# Reading a minibinder's interface with a PadR-family regulator

The target is the N-terminal domain-containing PadR transcription regulator: MDTTQMLKGLLEGCILKIIQKKTVYGYEMITLLSTYGLNMVSEGSIYPILLKLQKQQLILGEMRPSSEGPKRKYYTLTPSGEAYLQQFEKQWTVISTGVNNIIEKENEG

The starting design is a 69-residue helical minibinder: GPEIDRRLLIKFLKLFAQAYEEAEDDESLAAGIRNLIQQVQRMHANGEMSEKAAKRLIRFFNYVLELLQ

Computed backbone of the complex, before any changes:
């Protein structure tokens, strides 16, 4: 199993979290994911996810001027998106704690 | 060859990303994607792209068109 397979269930949550922290557009999001060590994410995976989240009304995409004037599509969370993210963070905390405890069980020995 | 196919896949995914960022609505995005499909078909017809790479790109673009519906 490669890292990409493990990540598929988590990318939506990661993307929602980045959007919560900062209003961003798609190219910025790829760059930000890379700075967190998720550099296996590309245009072919991120934009279909953004479209899905928008169609599910978890995010809102709006065309806005950028610093040079060309419009870009920026994303913000909807109230449903905030609620979904909150549940994701709770679930991830439980799962990641359990997995880390199993992997690191020798630390208590 | 496989190296040329990989470079073309990356090229078209970057063109897709640009079309996505520039589109003001779903209709203009769909039009941009259909234009990309036509470009892939032309390159394949001209021998500039393998059938395997063309089919993969068209399958991906059709998937995105389905998401827009």
């Amino acid at each position: 199993m490669d890292t990409t397979q493990m990540l598929k269930g988590l990318l939506e949550g990661c993307i929602l979290k980045i959007i919560q922290k900062k209003t961003v557009y798609g190219y910025e999001m790829i760059t930000l994911l890379s700075t967190y060590g998720l550099n296996m994410v590309s245009e072919g995976s991120i934009y279909p996810i953004l479209l899905k989240l928008q169609k599910q009304q978890l995010i809102l995409g709006e065309m806005r001027p950028s610093s040079e004037g060309p419009k870009r599509k920026y994303y913000t969370l909807t109230p449903s998106g905030e609620a979904y993210l909150q549940q994701f963070e709770k679930q991830w905390t439980v799962i990641s704690t359990g997995v880390n405890n199993i992997i690191e069980k020798e630390n208590e020995g | 060859g496989p190296e040329i196919d990989r470079r073309l896949l990356i090229k078209f995914l970057k063109l897709f990303a640009q079309a996505y960022e520039e589109a003001e609505d779903d209709e203009s995005l769909a039009a941009g994607i259909r234009n990309l499909i036509q470009q892939v078909q032309r390159m394949h017809a001209n021998g500039e792209m393998s059938e395997k790479a063309a089919k993969r790109l068209i399958r991906f673009f059709n998937y995105v068109l389905e998401l827009l519906q």

The site centres on a target helix bearing Glu43, Gly44, Tyr47, Pro48, Leu51, Lys52 and Lys55, flanked by residues 25–27 and 70–73. The binder presents its first and third helices to this surface.

None of these binders has been made or tested, so every structure and binding effect is a prediction. Each design mutates the baseline, the best binder so far, and is compared with it.

## 1. Y20H, E22P and A23K

Binder Tyr20 rests on the target's Tyr47 and hydrogen-bonds to Tyr75, while Glu22 and Ala23 graze the target's Met63. What happens when all three change?

The design comes out behind in the prediction. Its placement is uncertain, so contacts cannot tell us why.

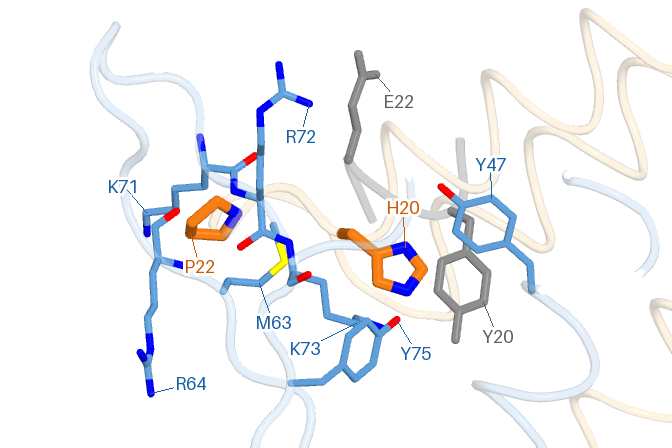
Y20H and E22P, overlaid on the earlier pose near Tyr47, Met63 and Tyr75, with old side chains gray, new ones orange and target residues blue. Dashes in these pictures mark polar contacts in a single prediction; the text counts only contacts that most of the models share.

## 2. E21D

Binder Glu21 touches the target's Tyr25 and hydrogen-bonds to Tyr47 and the backbone of Gly26 and Tyr27. What does shortening it by one carbon do?

Predicted affinity rises sharply, and this becomes the baseline. Asp21 keeps those interactions and adds a backbone-to-backbone hydrogen bond with the target's Lys73. Binder Glu22 now meets Pro70, and Tyr63 and Leu67 reach Lys52. The shorter acid probably lets the binder settle closer.

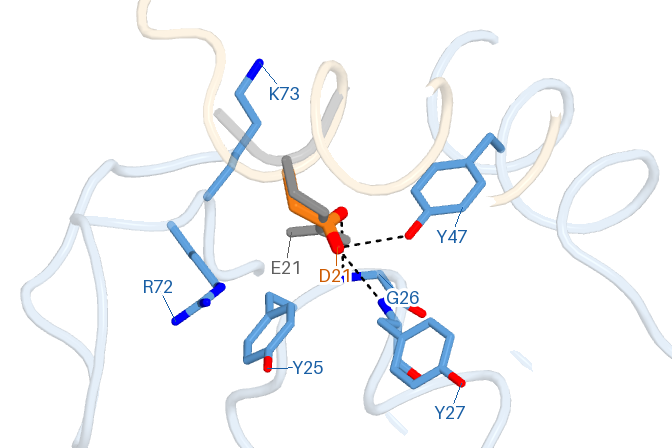
E21D beside the target's Tyr25, Gly26, Tyr27, Tyr47 and Lys73.

## 3. F16M

Binder Phe16 lies against the target's Tyr47. Can methionine do the same job?

It comes out far behind in the prediction. Met16 touches Tyr47 and also Glu43, so the contacts alone do not explain the drop. A flexible chain may support Tyr47 less well than a flat ring.

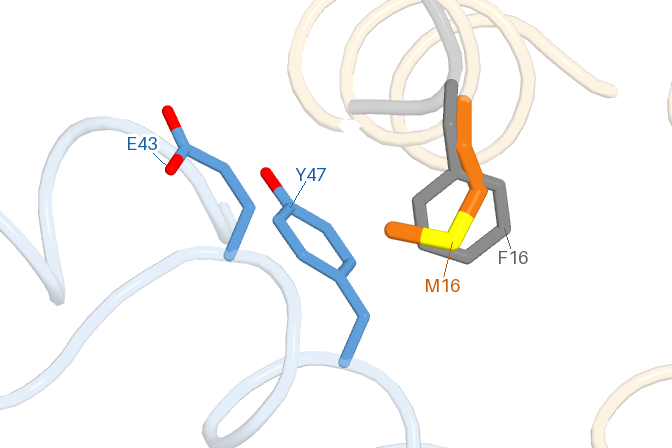
F16M with the target's Glu43 and Tyr47.

## 4. F16D

And if aspartate takes Phe16's place against the target's Tyr47?

Predicted affinity falls steeply. Asp16 hardly reaches Tyr47, and binder Asp21 loses its bond to the target's Tyr27 backbone. Both replacements suggest that the aromatic ring matters.

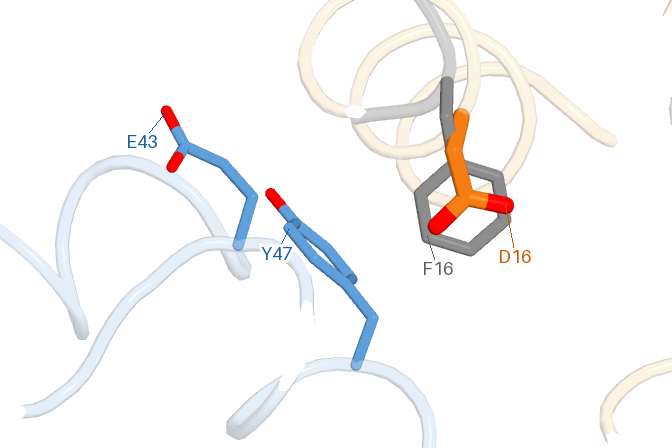
F16D with the target's Glu43 and Tyr47.

## 5. E51K

Binder Glu51, in the third helix, has no lasting contact with the target. Does reversing its charge matter?

The prediction is essentially level, and the baseline stays. The new lysine also stays clear of the target, which may explain the tolerance.

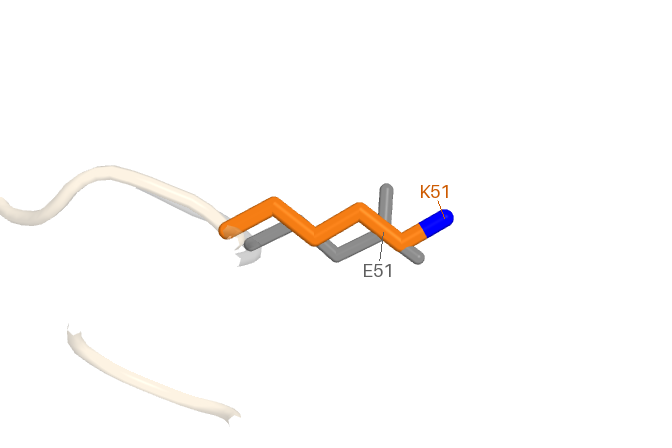
E51K, with no target residue near enough to draw.

## 6. F16L, A17T and Y20N

Binder Phe16, Ala17 and Tyr20 all touch the target's Tyr47, and Tyr20 now bonds to the Leu51 backbone. How does a more polar trio fare?

It finishes far behind in the prediction. Thr17 shifts toward the target's Gly26, Ile30 and Ile46, and Asn20 bonds to Lys73 and Tyr75, but binder Asp21 loses Tyr47. The new bonds apparently cannot repay the disruption around that ring.

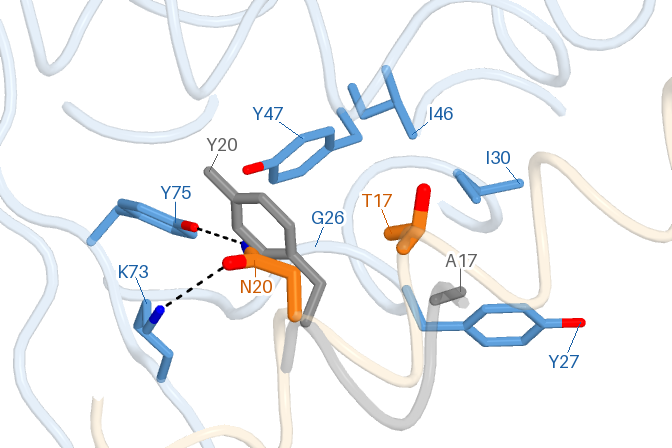
Y20N and A17T among the target's Gly26, Ile30, Ile46, Tyr47, Lys73 and Tyr75.

## 7. E22D, E24R and L67E

Binder Glu22 touches the target's Pro70, Glu24 skims Met63, and Leu67 covers Pro48, Leu51 and Lys52. What follows from these charged replacements?

Predicted affinity falls a long way, and no reliable arrangement emerges. Putting an acid on Leu67's largely nonpolar patch is a plausible cause, though it is not tested alone.

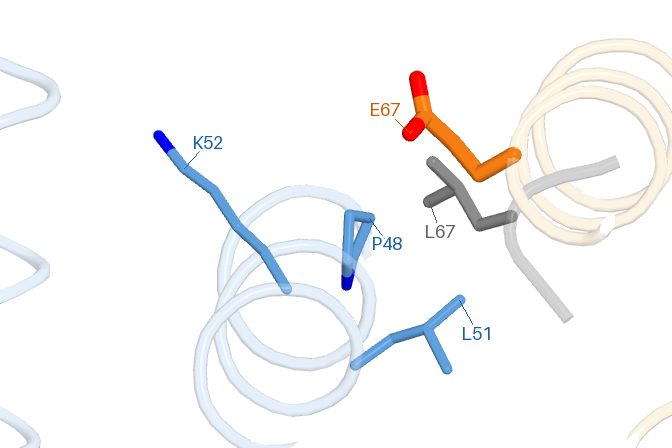
L67E facing the target's Pro48, Leu51 and Lys52.

## 8. Y20M, Y63H and V64I

Binder Tyr20 leans on the target's Tyr47, Tyr63 touches Pro48 and bonds to Lys52, and Val64 brushes Leu51. Where does this combination land?

It lands behind in the prediction. Met20 keeps Tyr47 and Ile64 reaches Pro48, but His63 disengages and binder Leu67 loses Lys52. That loosening of the third helix may be responsible.

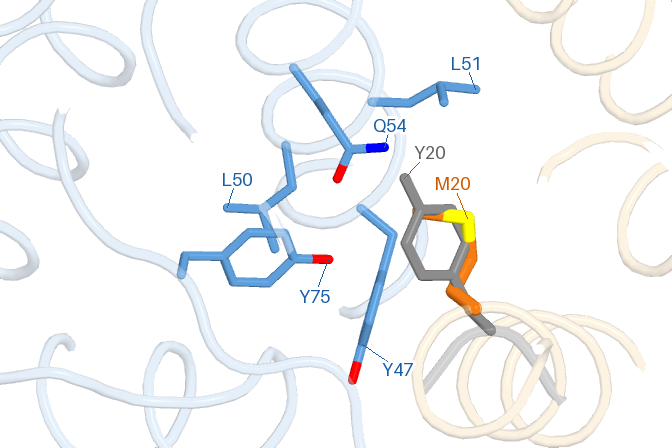
Y20M near the target's Tyr47, Leu51 and Tyr75.

## 9. Q69Y

The binder's last residue, Gln69, only grazes the target's Lys55. What does a ring do here?

Predicted affinity holds steady, so the baseline is kept. Tyr69 finds no lasting partner, probably because the chain end is mobile.

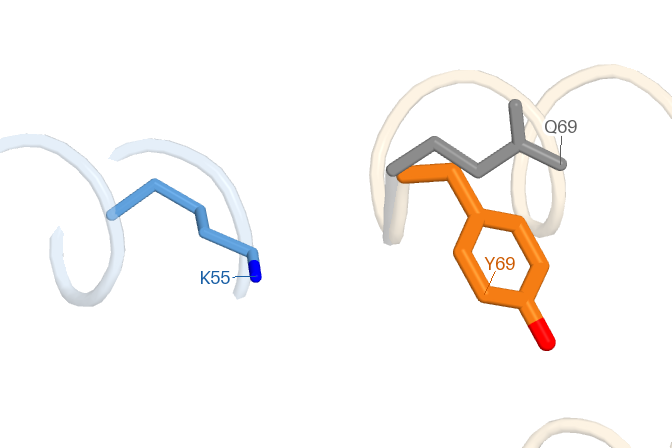
Q69Y near the target's Lys55.

## 10. K14D

Binder Lys14 now makes only glancing contact with the target's Glu43. Does its charge count?

Predicted affinity falls. Asp14 puts a negative charge close to Glu43, and the binder's contacts with Lys52 disappear. Repulsion from an acid held on so short a side chain is the likely cause.

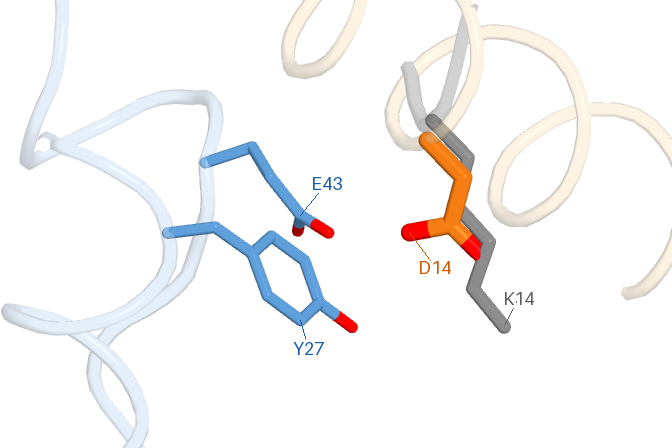
K14D near the target's Tyr27 and Glu43.

## 11. E24D and L68A

Binder Glu24 skims the target's Met63, while Leu68 rests on Leu51 and its backbone bonds to Lys55. What if both shrink?

The pair comes out behind in the prediction. Asp24 still skims Met63, but Ala68 scarcely reaches either partner, and binder Tyr63 loses its bond to Lys52. Reduced nonpolar contact probably contributes.

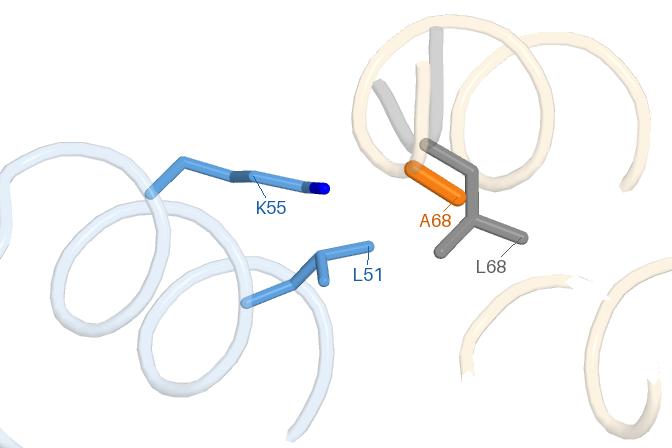
L68A beside the target's Leu51 and Lys55.

## 12. L9T, Y20M and M43A

Binder Leu9 and Met43 lie off the interface, while Tyr20 touches the target's Tyr47 and bonds to the Leu51 backbone. How does methionine fare in this company?

The design comes out ahead in the prediction, and all three mutations enter the baseline. Met20 nestles against both Tyr47 and Leu51, and the backbone bond to Lys55 passes from binder Leu68 to Gln69. A better nonpolar fit may help, but Y20M also appeared in design 8, and the credit cannot be divided.

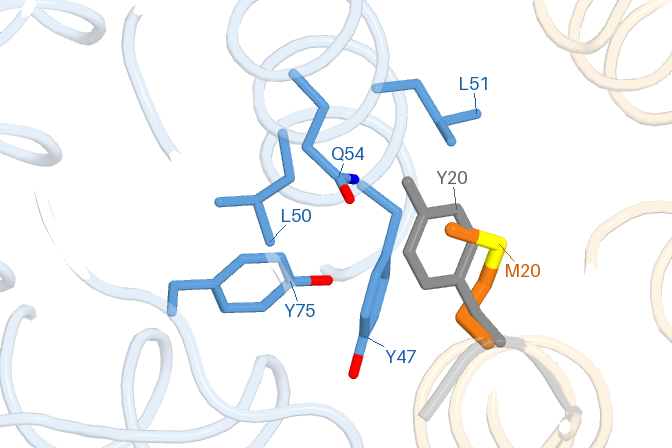
Y20M with the target's Tyr47, Leu50 and Leu51.

## 13. D21M, E22F and Q69Y

Binder Asp21 bonds to the target's Gly26, Tyr27, Tyr47 and Lys73, Glu22 touches Pro70, and Gln69's backbone meets Lys55. Can less polar residues serve?

Predicted affinity plunges, and the binder's position becomes uncertain. Methionine cannot reproduce the carboxylate's hydrogen bonds, making D21M the leading suspect.

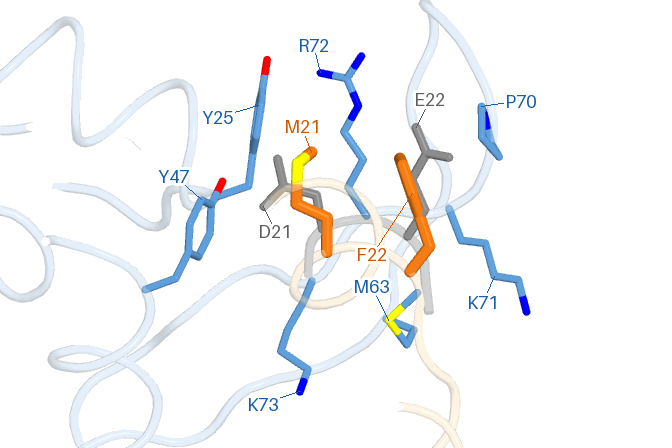
D21M and E22F near the target's Tyr25, Tyr47, Pro70 and Lys73.

## 14. E24V, F60R and L68E

Binder Glu24 brushes the target's Met63 and Lys71, Phe60 covers Gly44 and Pro48, and Leu68 meets Leu51. What do these swaps bring?

They leave the design far behind in the prediction. Val24 loses touch and Glu68 still meets Leu51, while Arg60 only skims the target's Ser42 and Gly44. The flat glycine–proline patch probably suits a ring better than a charged chain.

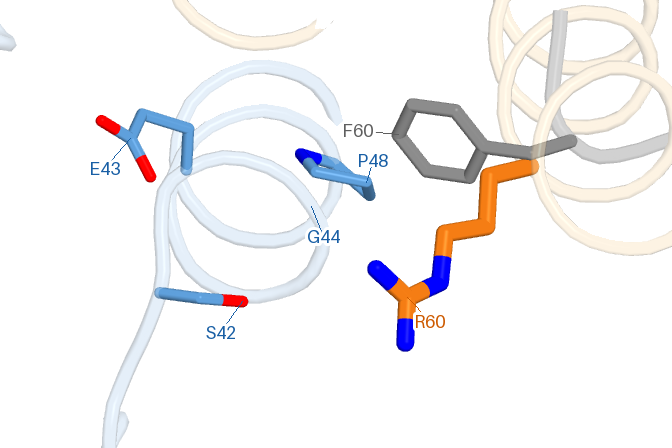
F60R over the target's Ser42, Gly44 and Pro48.

## 15. E24P and E51K

Binder Glu24 sits in a loop, lightly touching the target's Met63 and Lys71, and Glu51 has no partner. What happens when both acids go?

Predicted affinity rises, and both mutations join the baseline. Pro24 merely grazes Met63, so contacts do not explain the gain. Since E51K alone was neutral on an earlier baseline, proline may be helping by stiffening the loop.

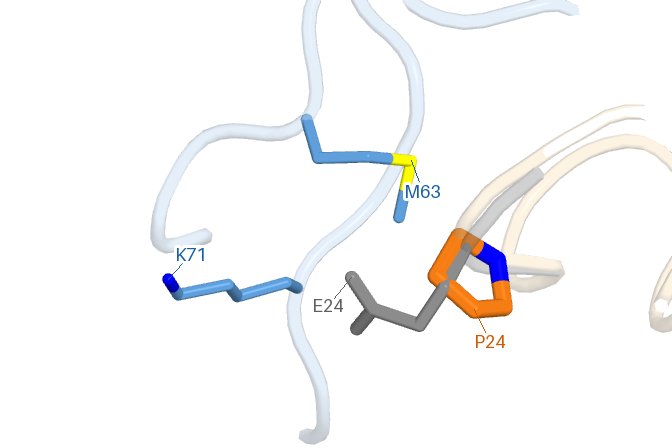
E24P near the target's Met63 and Lys71.

## 16. K14E

Binder Lys14 still just brushes the target's Glu43. Does glutamate behave like aspartate here?

This time predicted affinity is about unchanged, and the baseline stands. Glu14 only grazes Glu43. Its extra length may let the charge swing away where aspartate's cannot.

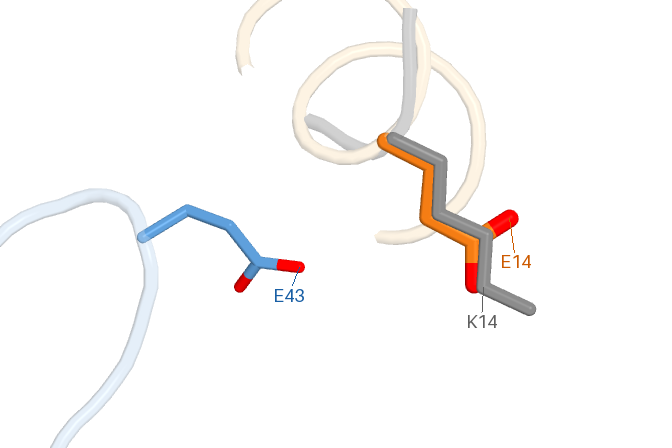
K14E near the target's Glu43.

## 17. F16M, A17I and L67Q

Binder Phe16 meets the target's Tyr47, Ala17 touches Tyr27 and Tyr47, and Leu67 spans Pro48, Leu51 and Lys52. What comes of changing both helices?

The design trails badly in the prediction, with no dependable placement. F16M was already costly alone, so the effects of the other two remain unclear.

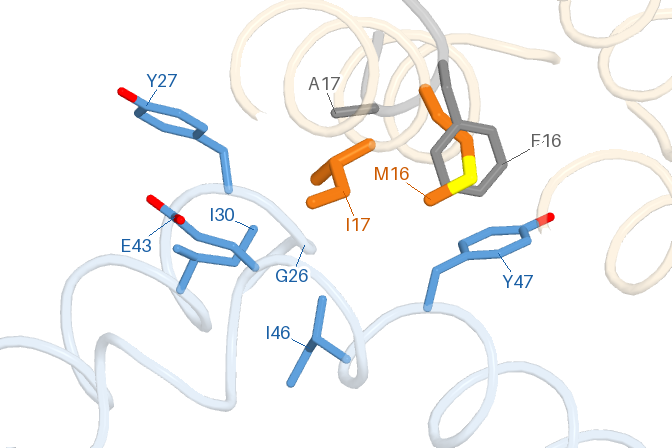
A17I and F16M near the target's Tyr27, Glu43 and Tyr47.

## 18. L13V

Binder Leu13 lies just within reach of the target's Glu43. Does valine make a difference?

The prediction barely moves, and the mutation is not kept. Val13 sits more firmly against Glu43, but this edge contact seems to count for little.

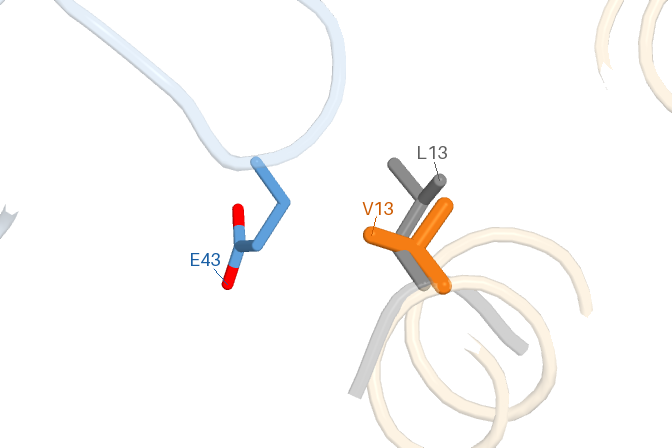
L13V beside the target's Glu43.

## 19. A23V, Y63D and Q69W

Binder Ala23 grazes the target's Met63, Tyr63 engages Pro48 and Lys52, and Gln69's backbone bonds to Lys55. What does this set do?

Predicted affinity falls. Val23 and Trp69 make only light contact, and Asp63 disengages despite the nearby positive Lys52. As with histidine, it may lack tyrosine's reach.

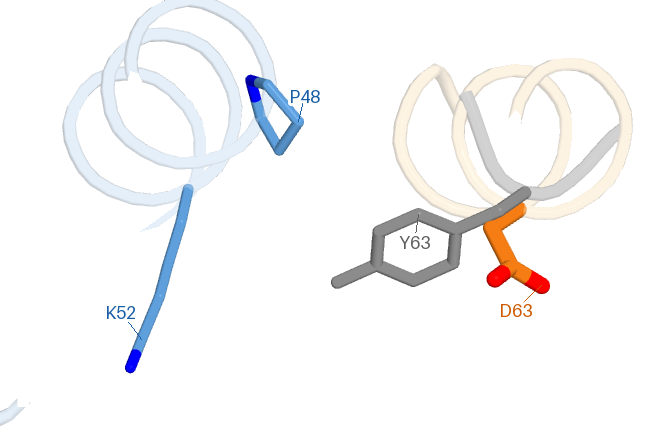
Y63D near the target's Pro48 and Lys52.

## What this target wants from a binder

The best binder is design 15, carrying L9T, Y20M, E21D, E24P, M43A and E51K. It has a confidently modelled interface and comes out far ahead of the start in the prediction.

Its sequence is: GPEIDRRLTIKFLKLFAQAMDEAPDDESLAAGIRNLIQQVQRAHANGEMSKKAAKRLIRFFNYVLELLQ

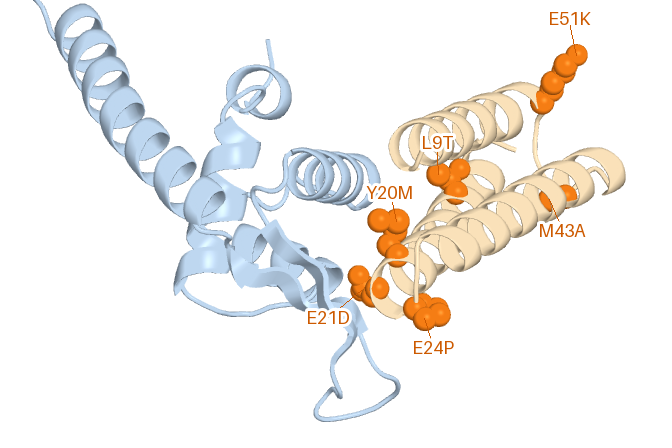
The final complex, with the target pale blue, the binder pale orange and the mutated side chains as orange spheres.

The predictions favor a short acid at binder position 21, bonding to the target's Tyr47 and the backbone of Gly26 and Tyr27. They also favor an aromatic ring at 16 against Tyr47. Single mutations support both choices.

Combined mutations give weaker evidence for the rest. The favored arrangement has a small Ala17 and a nonpolar Met20 around the target's Tyr47, with Phe60 over Gly44 and Pro48. Binder Tyr63 reaches Lys52, Leu67 and Leu68 cover Leu51, and Pro24 may steady the loop.

The predictions argue against removing Phe16's ring, putting charges at binder positions 60 or 67, shortening Tyr63 or Leu68, and placing aspartate at 14 beside the target's Glu43. Binder positions 13, 51 and 69 appear more forgiving.